# Editing a nanobody against an archaeal DUF5615 protein

The target was a DUF5615 domain-containing protein from Archaea, and the sequence used may be just one domain of it. The site was a helical stretch and its neighboring loops, where hydrophobic and charged side chains sit close together. The binder was a 121-residue nanobody.

Target sequence: MKCKFFCDENITKKLHNTIKNYGFQVDSVRNRKIFGIRNGDLIALLNSENFILITFDKDFLEQKYTVRQGIIIIDVNPNRDEFTIPLFERFLDLLKKDKIDCTNKKIVLNQEFLSNFD

Starting nanobody: QVQLQESGGGVVGPGGSLRLACAFSGRTFSDFLMAWFRQTPGEERDFVAAIFTDPDLTSYGDFVEGRFTITRDNAKNTVNLQMNFLKPEDTADYYCAAVDVAVVVLPEIYWGQGTQVTVSS

This is the structural model for those sequences.
Amino acid sequence: MKCKFFCDENITKKLHNTIKNYGFQVDSVRNRKIFGIRNGDLIALLNSENFILITFDKDFLEQKYTVRQGIIIIDVNPNRDEFTIPLFERFLDLLKKDKIDCTNKKIVLNQEFLSNFD
Amino acid sequence: QVQLQESGGGVVGPGGSLRLACAFSGRTFSDFLMAWFRQTPGEERDFVAAIFTDPDLTSYGDFVEGRFTITRDNAKNTVNLQMNFLKPEDTADYYCAAVDVAVVVLPEIYWGQGTQVTVSS
């Protein structure tokens, strides 16, 4: 898979592994042991390695945060695995079918976003 | 204008050590994430190591397996990669990279010219 994902510290191991099992390259703040990384340093790392950011943190909607490969902000309530994982799997299916391009985009991932592809 | 100059590459036997250095000039060094990448012909660049503007934080590619250590000296504007227990698979061109952490729009990645590391029996 050409897309590479990077999970911030609040993304669960189960979601991380789901992405990996779909065949995408994925890494995380947890795997790199960089807890406490400031947003600027994180963005610099991701742009140097061409990762897409996965986060729950809506602060990344601010214009100053630019990730060239894209930012996926998961917007579910509650943000638990039983809701997050099925949503993200549908998103990954669309990526495999080349229906979504994350480049230079900030995607608020929720049911409404996915409904545009039904 | 950022300029990066790598040094310290060479030929070493398996299990040996090398220390790579990268001299940084042109901007405020402490504003930059510093990193090492490596590349073999016909392949994409592989991430090796990064040291952040918080120098207590470092990140390593999985293949490093604890063998390399990245450090920075903000007084001398240098970043170093200590490479121990080298394997033939580590043979590559090694590139220093710098990313301005303070830039909010269109972050630029600055690359050095590369230094060759060859691990041979």

Nothing here was measured: the structures were computed, and every verdict on binding came from a prediction about the interface. Residues are numbered sequentially along each chain, not by an antibody scheme.

In the starting model, the nanobody's CDR1 and CDR2 loops covered the target's Ile34, Ile37, Asp41, Ala44 and Leu45, while CDR3 stretched from target Gly40 toward Lys64 and Arg68. Framework residues Phe37 and Phe47 met the target around Arg32 and Glu49. Every edit was to the nanobody, and each mutant was compared with the best design so far, called the parent.

Mutant 1. With L33I and F52K in place, predicted binding fell sharply. In the parent, Leu33 of CDR1 lay against target Ala44 and Leu45, and Phe52 of CDR2 covered target Ile34, Ile37, Asp41 and Leu45. The mutant could not be placed reliably on the target. A charged lysine seems poorly suited to that mostly hydrophobic patch, though the two edits were not separated here.

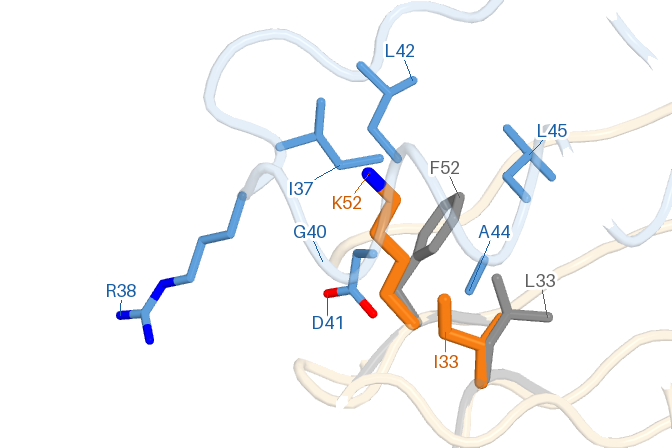
F52K and L33I laid onto the parent's pose near target Ile37, Asp41 and Leu45, with old side chains in gray, new ones in orange and target residues in blue. The close-ups each come from a single predicted structure, whose polar contacts are dashed; a bond that most other predictions lack is treated as absent in the text.

Mutant 2. The pair L33G and V101A was predicted to reduce affinity greatly, and no dependable complex emerged. Glycine removed the side chain that had met target Ala44 and Leu45, while alanine shortened the CDR3 residue resting on target Gly40 and Asp41. Together they may have left too little surface in contact with the helix.

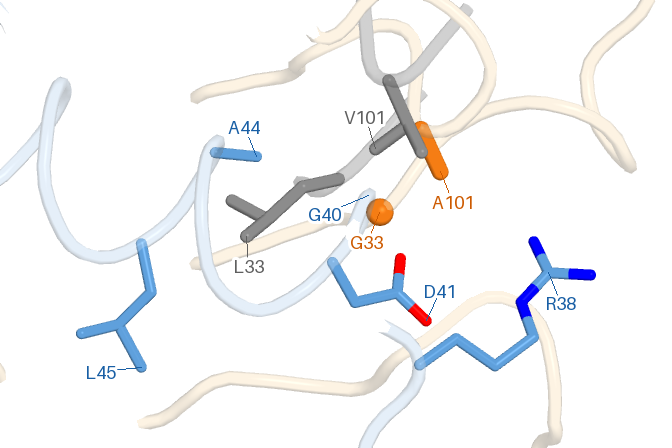
V101A and L33G beside target Gly40, Asp41, Ala44 and Leu45.

Mutant 3. For the F52N variant, the expected binding was far weaker than the parent's. This single edit was enough to leave the binding mode unresolved. Asparagine is smaller and much more polar than phenylalanine, so it probably could not replace the ring's cover over target Ile34, Ile37 and Leu45.

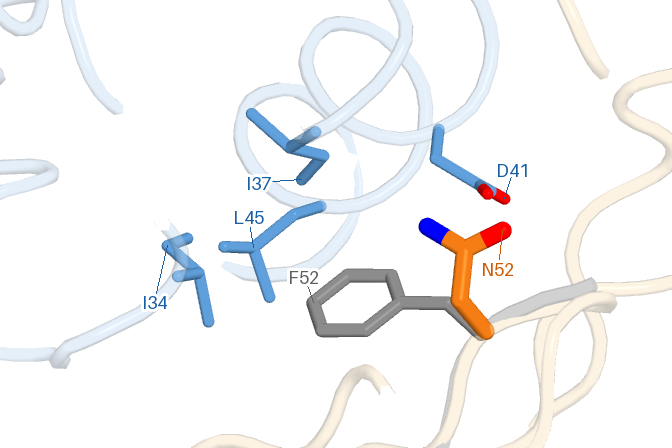
F52N laid onto the parent's pose, with target Ile34, Ile37, Asp41 and Leu45.

Mutant 4. Carrying T53D and S59V in CDR2, the nanobody was modelled as binding much less readily, with no trustworthy placement. Thr53 had hydrogen-bonded to target Asp41 through both backbone and side chain, and Ser59 had bonded to target Arg32. Aspartate would set one negative charge beside another, and valine has no hydroxyl to offer, so either edit could have been responsible.

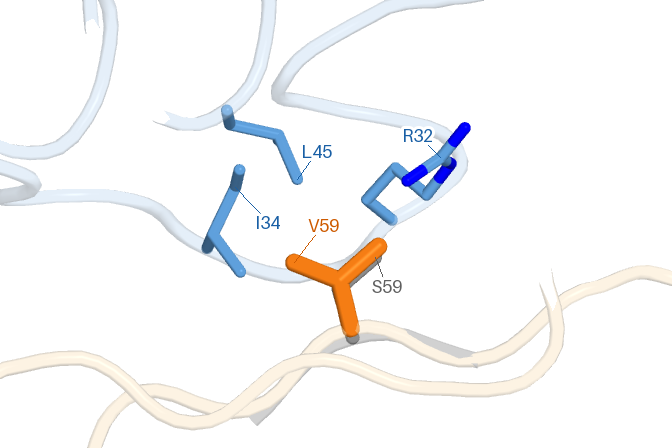
S59V laid onto the parent's pose near target Arg32, Ile34 and Leu45.

Mutant 5. Predicted affinity after L33I and V104A was reduced. Ile33 touched target Asp41 instead of Ala44 and Leu45, and Ala104 in CDR3 lacked the contact that valine had made with target Lys64. The framework also lost contacts with target Leu45, Ser48 and Glu49. New ones appeared, from binder Ser59 to the backbone of target Arg32 and from binder Val105 to target Thr66 and Arg68, but apparently did not compensate.

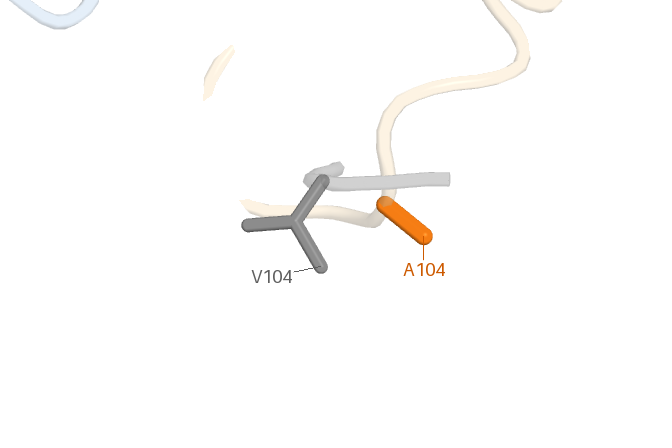
V104A, with the old binder laid onto the new pose and no target residue near enough to draw.

Mutant 6. Introduced into the parent, L57D and V104I produced a large predicted loss in binding. Leu57 of CDR2 had nestled against target Ile34 and Ile37, and Val104 against target Lys64. The mutant's orientation was too uncertain to read new contacts. A carboxylate beside two isoleucines is the likelier culprit, but the extra bulk at 104 may also have mattered.

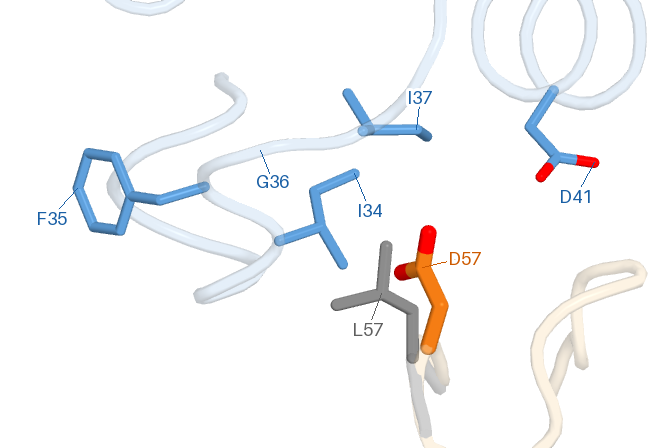
L57D laid onto the parent's pose near target Ile34, Phe35 and Ile37.

Mutant 7. With T53K and S59Q in place, computed binding dropped steeply, and no convincing complex formed. On paper, lysine could pair with target Asp41 and glutamine could bond to target Arg32. Both are much longer than the threonine and serine they replaced, however, and may not have fitted where short hydroxyl side chains already reached those partners.

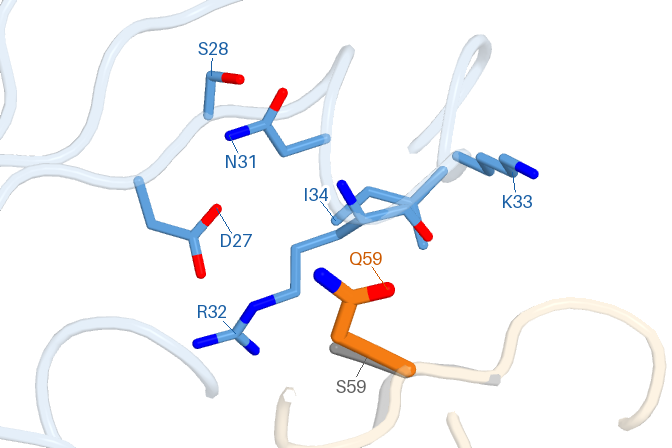
S59Q laid onto the parent's pose near target Asn31, Arg32 and Ile34.

Mutant 8. S59D alone was predicted to cut affinity severely. Trading serine's hydrogen bond to target Arg32 for a salt bridge might look attractive, yet the model found no reliable arrangement. Valine and glutamine had also appeared here in losing pairs, so the position may need a small, neutral hydroxyl more than a complementary charge.

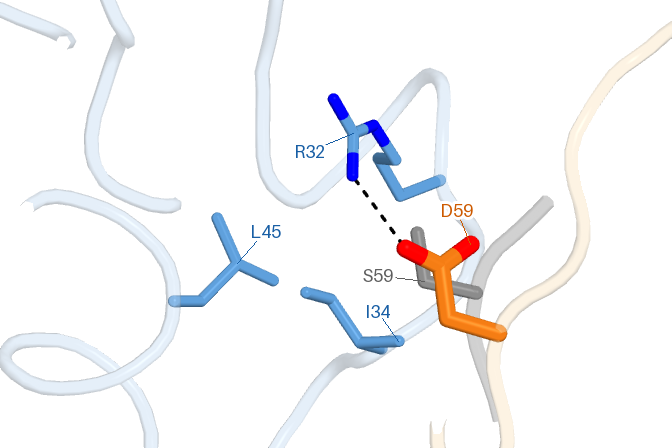
S59D with target Arg32, Ile34 and Leu45.

Mutant 9. For the variant with V101A and I109V, both in CDR3, the expected binding was stronger than the parent's. Ala101 kept contact with target Asp41 but left Gly40. Val109 settled against target Ser48, where isoleucine had only grazed Asn47, Ser48 and Arg68. Binder Asp54 gained contact with target Arg38, while binder Phe47 lost target Leu45. The smaller side chains may have let the loop seat better. This mutant became the parent, and its tolerance of V101A pointed to L33G as the likelier problem in mutant 2.

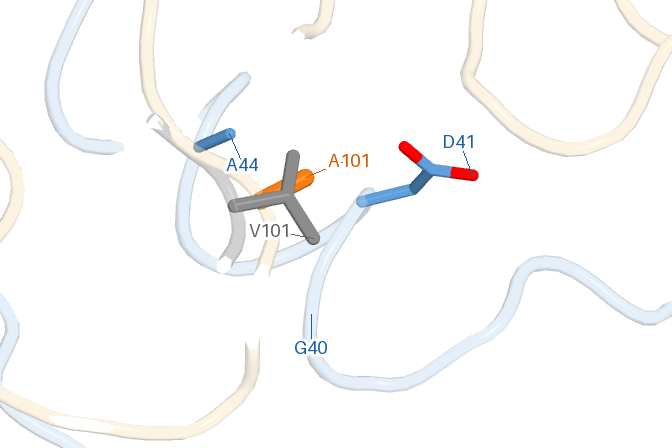
V101A beside target Gly40, Asp41 and Ala44.

Mutant 10. Given L33F and D54Y, the nanobody was predicted to bind far less readily. Phe33 kept target Ala44 but lost Leu45. In CDR2, Tyr54 gave up aspartate's contact with target Arg38, reaching instead to Ile34 and Ile37 and bonding to the backbone of Phe35; its own backbone bond to target Asp41 survived. Binder Leu57 lost target Ile37, suggesting that the tyrosine displaced an existing contact while also removing a useful charge.

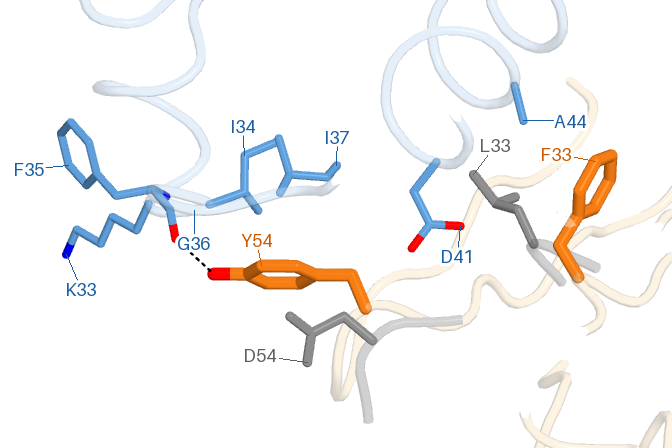
D54Y and L33F among target Ile34, Phe35, Ile37, Asp41 and Ala44.

Mutant 11. Computed affinity after E108Y and V109N was much reduced, and the nanobody had no well-defined position. Glu108 in CDR3 had only brushed target Arg68, while Val109 had rested on target Ser48. Losing a negative charge near the arginine, or making position 109 polar, could each have unsettled this end of the loop.

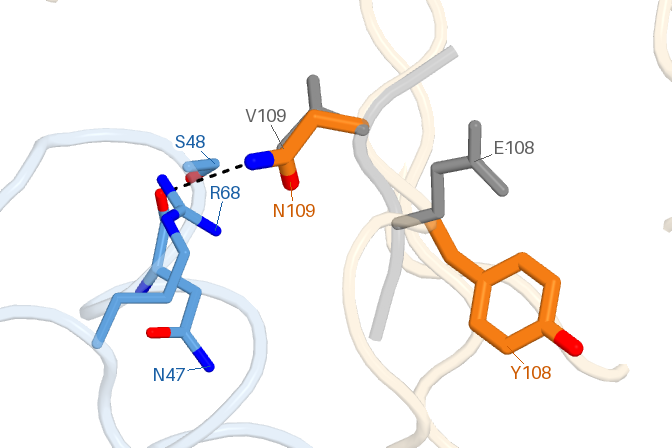
V109N and E108Y near target Asn47, Ser48 and Arg68.

Mutant 12. Introduced together, L57A and L106E produced a heavy predicted loss, again without a credible complex. Alanine was probably too short to keep Leu57's contact with target Ile37. Leu106 in CDR3 had hardly met target Thr66, though a charge there might have altered the loop's shape. As in mutant 6, the loss of Leu57 was suspect but not isolated.

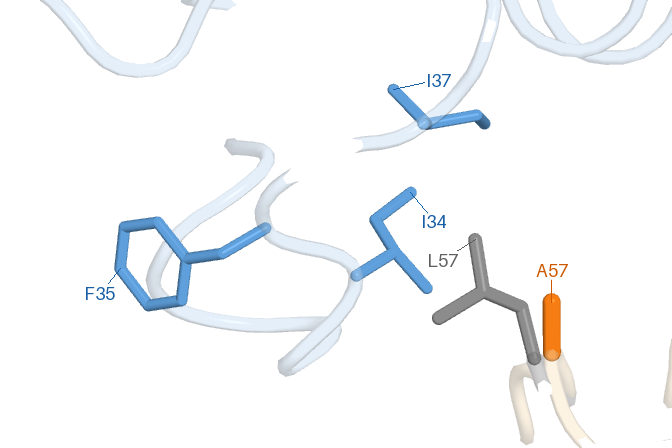
L57A laid onto the parent's pose near target Ile34, Phe35 and Ile37.

Mutant 13. With V99I in place, predicted binding fell a long way. This CDR3 residue touched target Ala44 and Ser48 both before and after. Binder Thr53 gained a hydrogen bond to target Arg38, and framework Phe37 lost target Ser48. One extra carbon may have crowded the helix, but the contacts did not explain so large a drop.

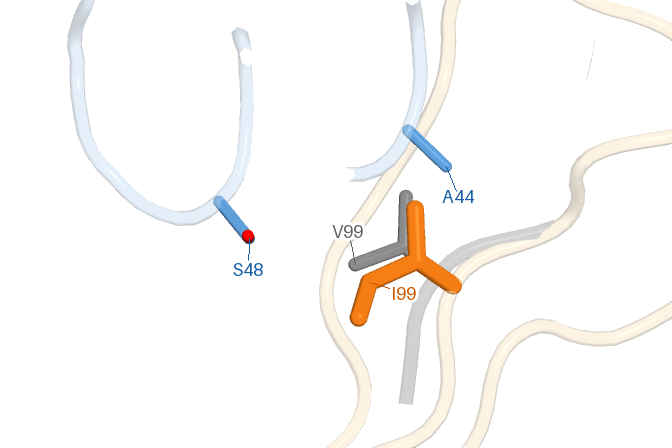
V99I against target Ala44 and Ser48.

Mutant 14. T53G was predicted to weaken affinity drastically, leaving no reliable placement. Glycine could in principle keep the backbone bond to target Asp41, but it lacks threonine's hydroxyl and makes the loop more flexible. This single edit suggested that the side chain itself mattered.

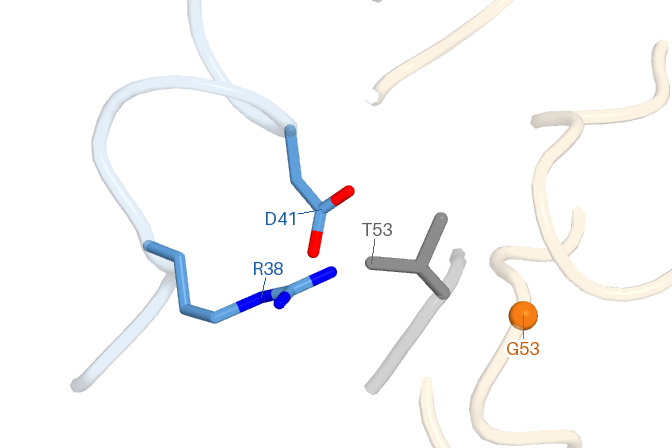
T53G near target Arg38 and Asp41.

Mutant 15. For the V104T variant, the expected binding was stronger than the parent's. Val104 had made no consistent target contact in this parent. Threonine lay against target Ile43 and Tyr65, bonded to the backbone of target Lys64, and used its own backbone to bond with target Thr66. Binder Leu106 also bonded to Thr66 through its backbone, and binder Ala101 regained target Gly40, although binder Asp54 lost target Arg38. Threonine has nearly valine's shape, so the added hydroxyl probably anchored CDR3 along the target loop. The edit was carried forward.

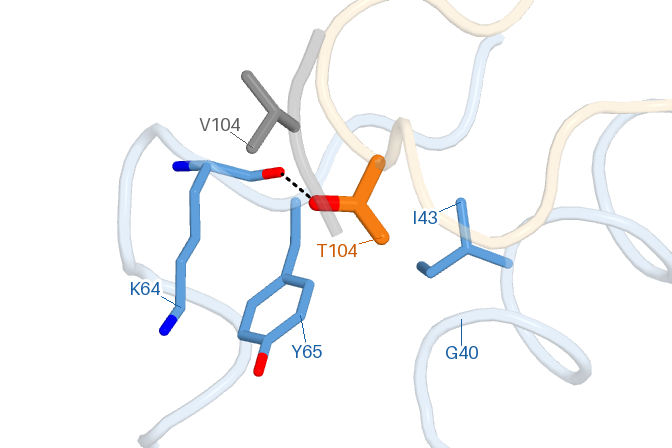
V104T with target Ile43, Lys64 and Tyr65.

Mutant 16. With the reversions A101V and T104V, the nanobody was modelled as binding much less readily. Val101 touched target Gly40 and Asp41 just as alanine had, but Val104 kept only a contact with target Lys64. The hydrogen bonds from binder residues 104, 105 and 106 to target Lys64 and Thr66 disappeared, and binder Phe47's return to target Leu45 did not offset them. Read beside mutant 15, this pointed mainly to the missing hydroxyl.

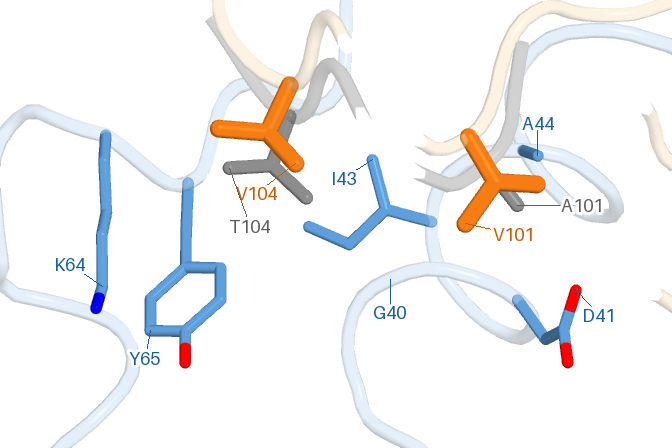
T104V and A101V with target Gly40, Asp41, Ile43, Lys64 and Tyr65.

Mutant 17. Predicted affinity after L33Y and V105S was improved. Tyr33 retained both target Ala44 and Leu45, which none of the earlier replacements there had been seen to do. Ser105 in CDR3 kept valine's contact and backbone pairing with target Lys64, and took over from binder Leu106 in making a backbone bond to target Thr66. Binder Pro107 gained contact with Thr66, while binder Ala101 lost target Asp41. Neither edit could be credited alone, and both went into the new parent.

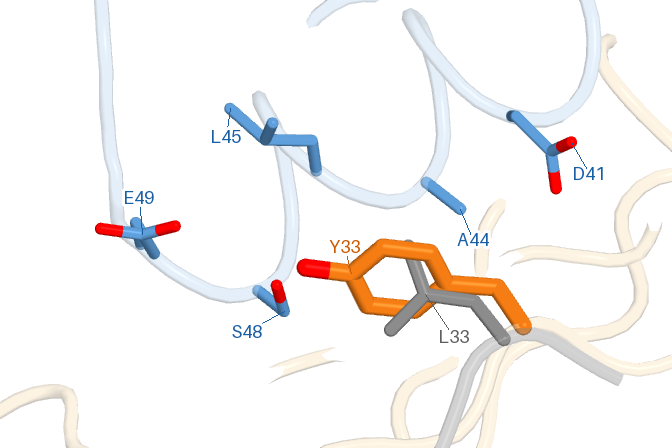
L33Y beside target Asp41, Ala44, Leu45, Ser48 and Glu49.

Mutant 18. Introduced into that parent, T53N produced a large predicted loss in binding. Asparagine only skimmed target Asp41, and both of threonine's hydrogen bonds were gone. Neighboring binder Phe52 lost target Leu45, though binder Ala101 regained Asp41. Polarity alone seemed insufficient; threonine's short, branched shape probably held its hydroxyl in the right place.

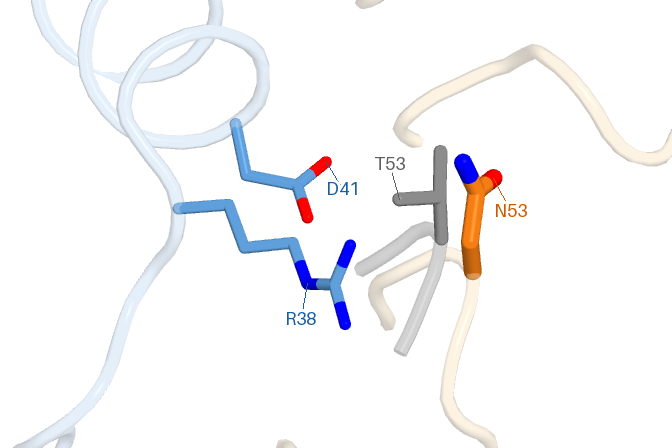
T53N near target Arg38 and Asp41.

The best design overall was mutant 17, carrying L33Y, V101A, V104T, V105S and I109V. Its interface was modelled with confidence, and its predicted binding was far better than the starting nanobody's.

Final nanobody: QVQLQESGGGVVGPGGSLRLACAFSGRTFSDFYMAWFRQTPGEERDFVAAIFTDPDLTSYGDFVEGRFTITRDNAKNTVNLQMNFLKPEDTADYYCAAVDAAVTSLPEVYWGQGTQVTVSS

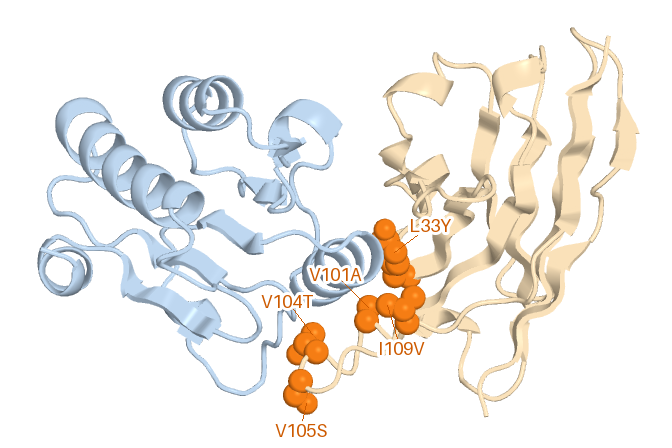
The whole final complex, with the target in pale blue, the nanobody in pale orange and side chains that differ from the start as orange spheres.

For this target, the predictions favored leaving CDR2 intact. Binder Phe52 and Leu57 supplied hydrophobic cover for the patch around target Ile37, while Thr53 and Ser59 offered short hydroxyl side chains to target Asp41 and Arg32. Single edits supported Phe52, Thr53 and Ser59; the case for Leu57, and for Asp54 beside target Arg38, rested on pairs. Framework Phe37 and Phe47 bordered target Glu49 but were never varied.

Along the target helix, the predictions favored a residue at binder position 33 that reached both Ala44 and Leu45, as leucine and tyrosine did, together with compact nonpolar side chains at 99, 101 and 109. Against the target loop from Lys64 to Arg68, they favored backbone hydrogen bonds from CDR3, with threonine at 104 as the best-supported gain and serine at 105 as part of a winning pair. The changes to avoid were polar or charged residues over the hydrophobic patch, extra bulk at 99, and replacing the hydroxyl side chains at 53, 59 or 104, even with a charge that looked complementary.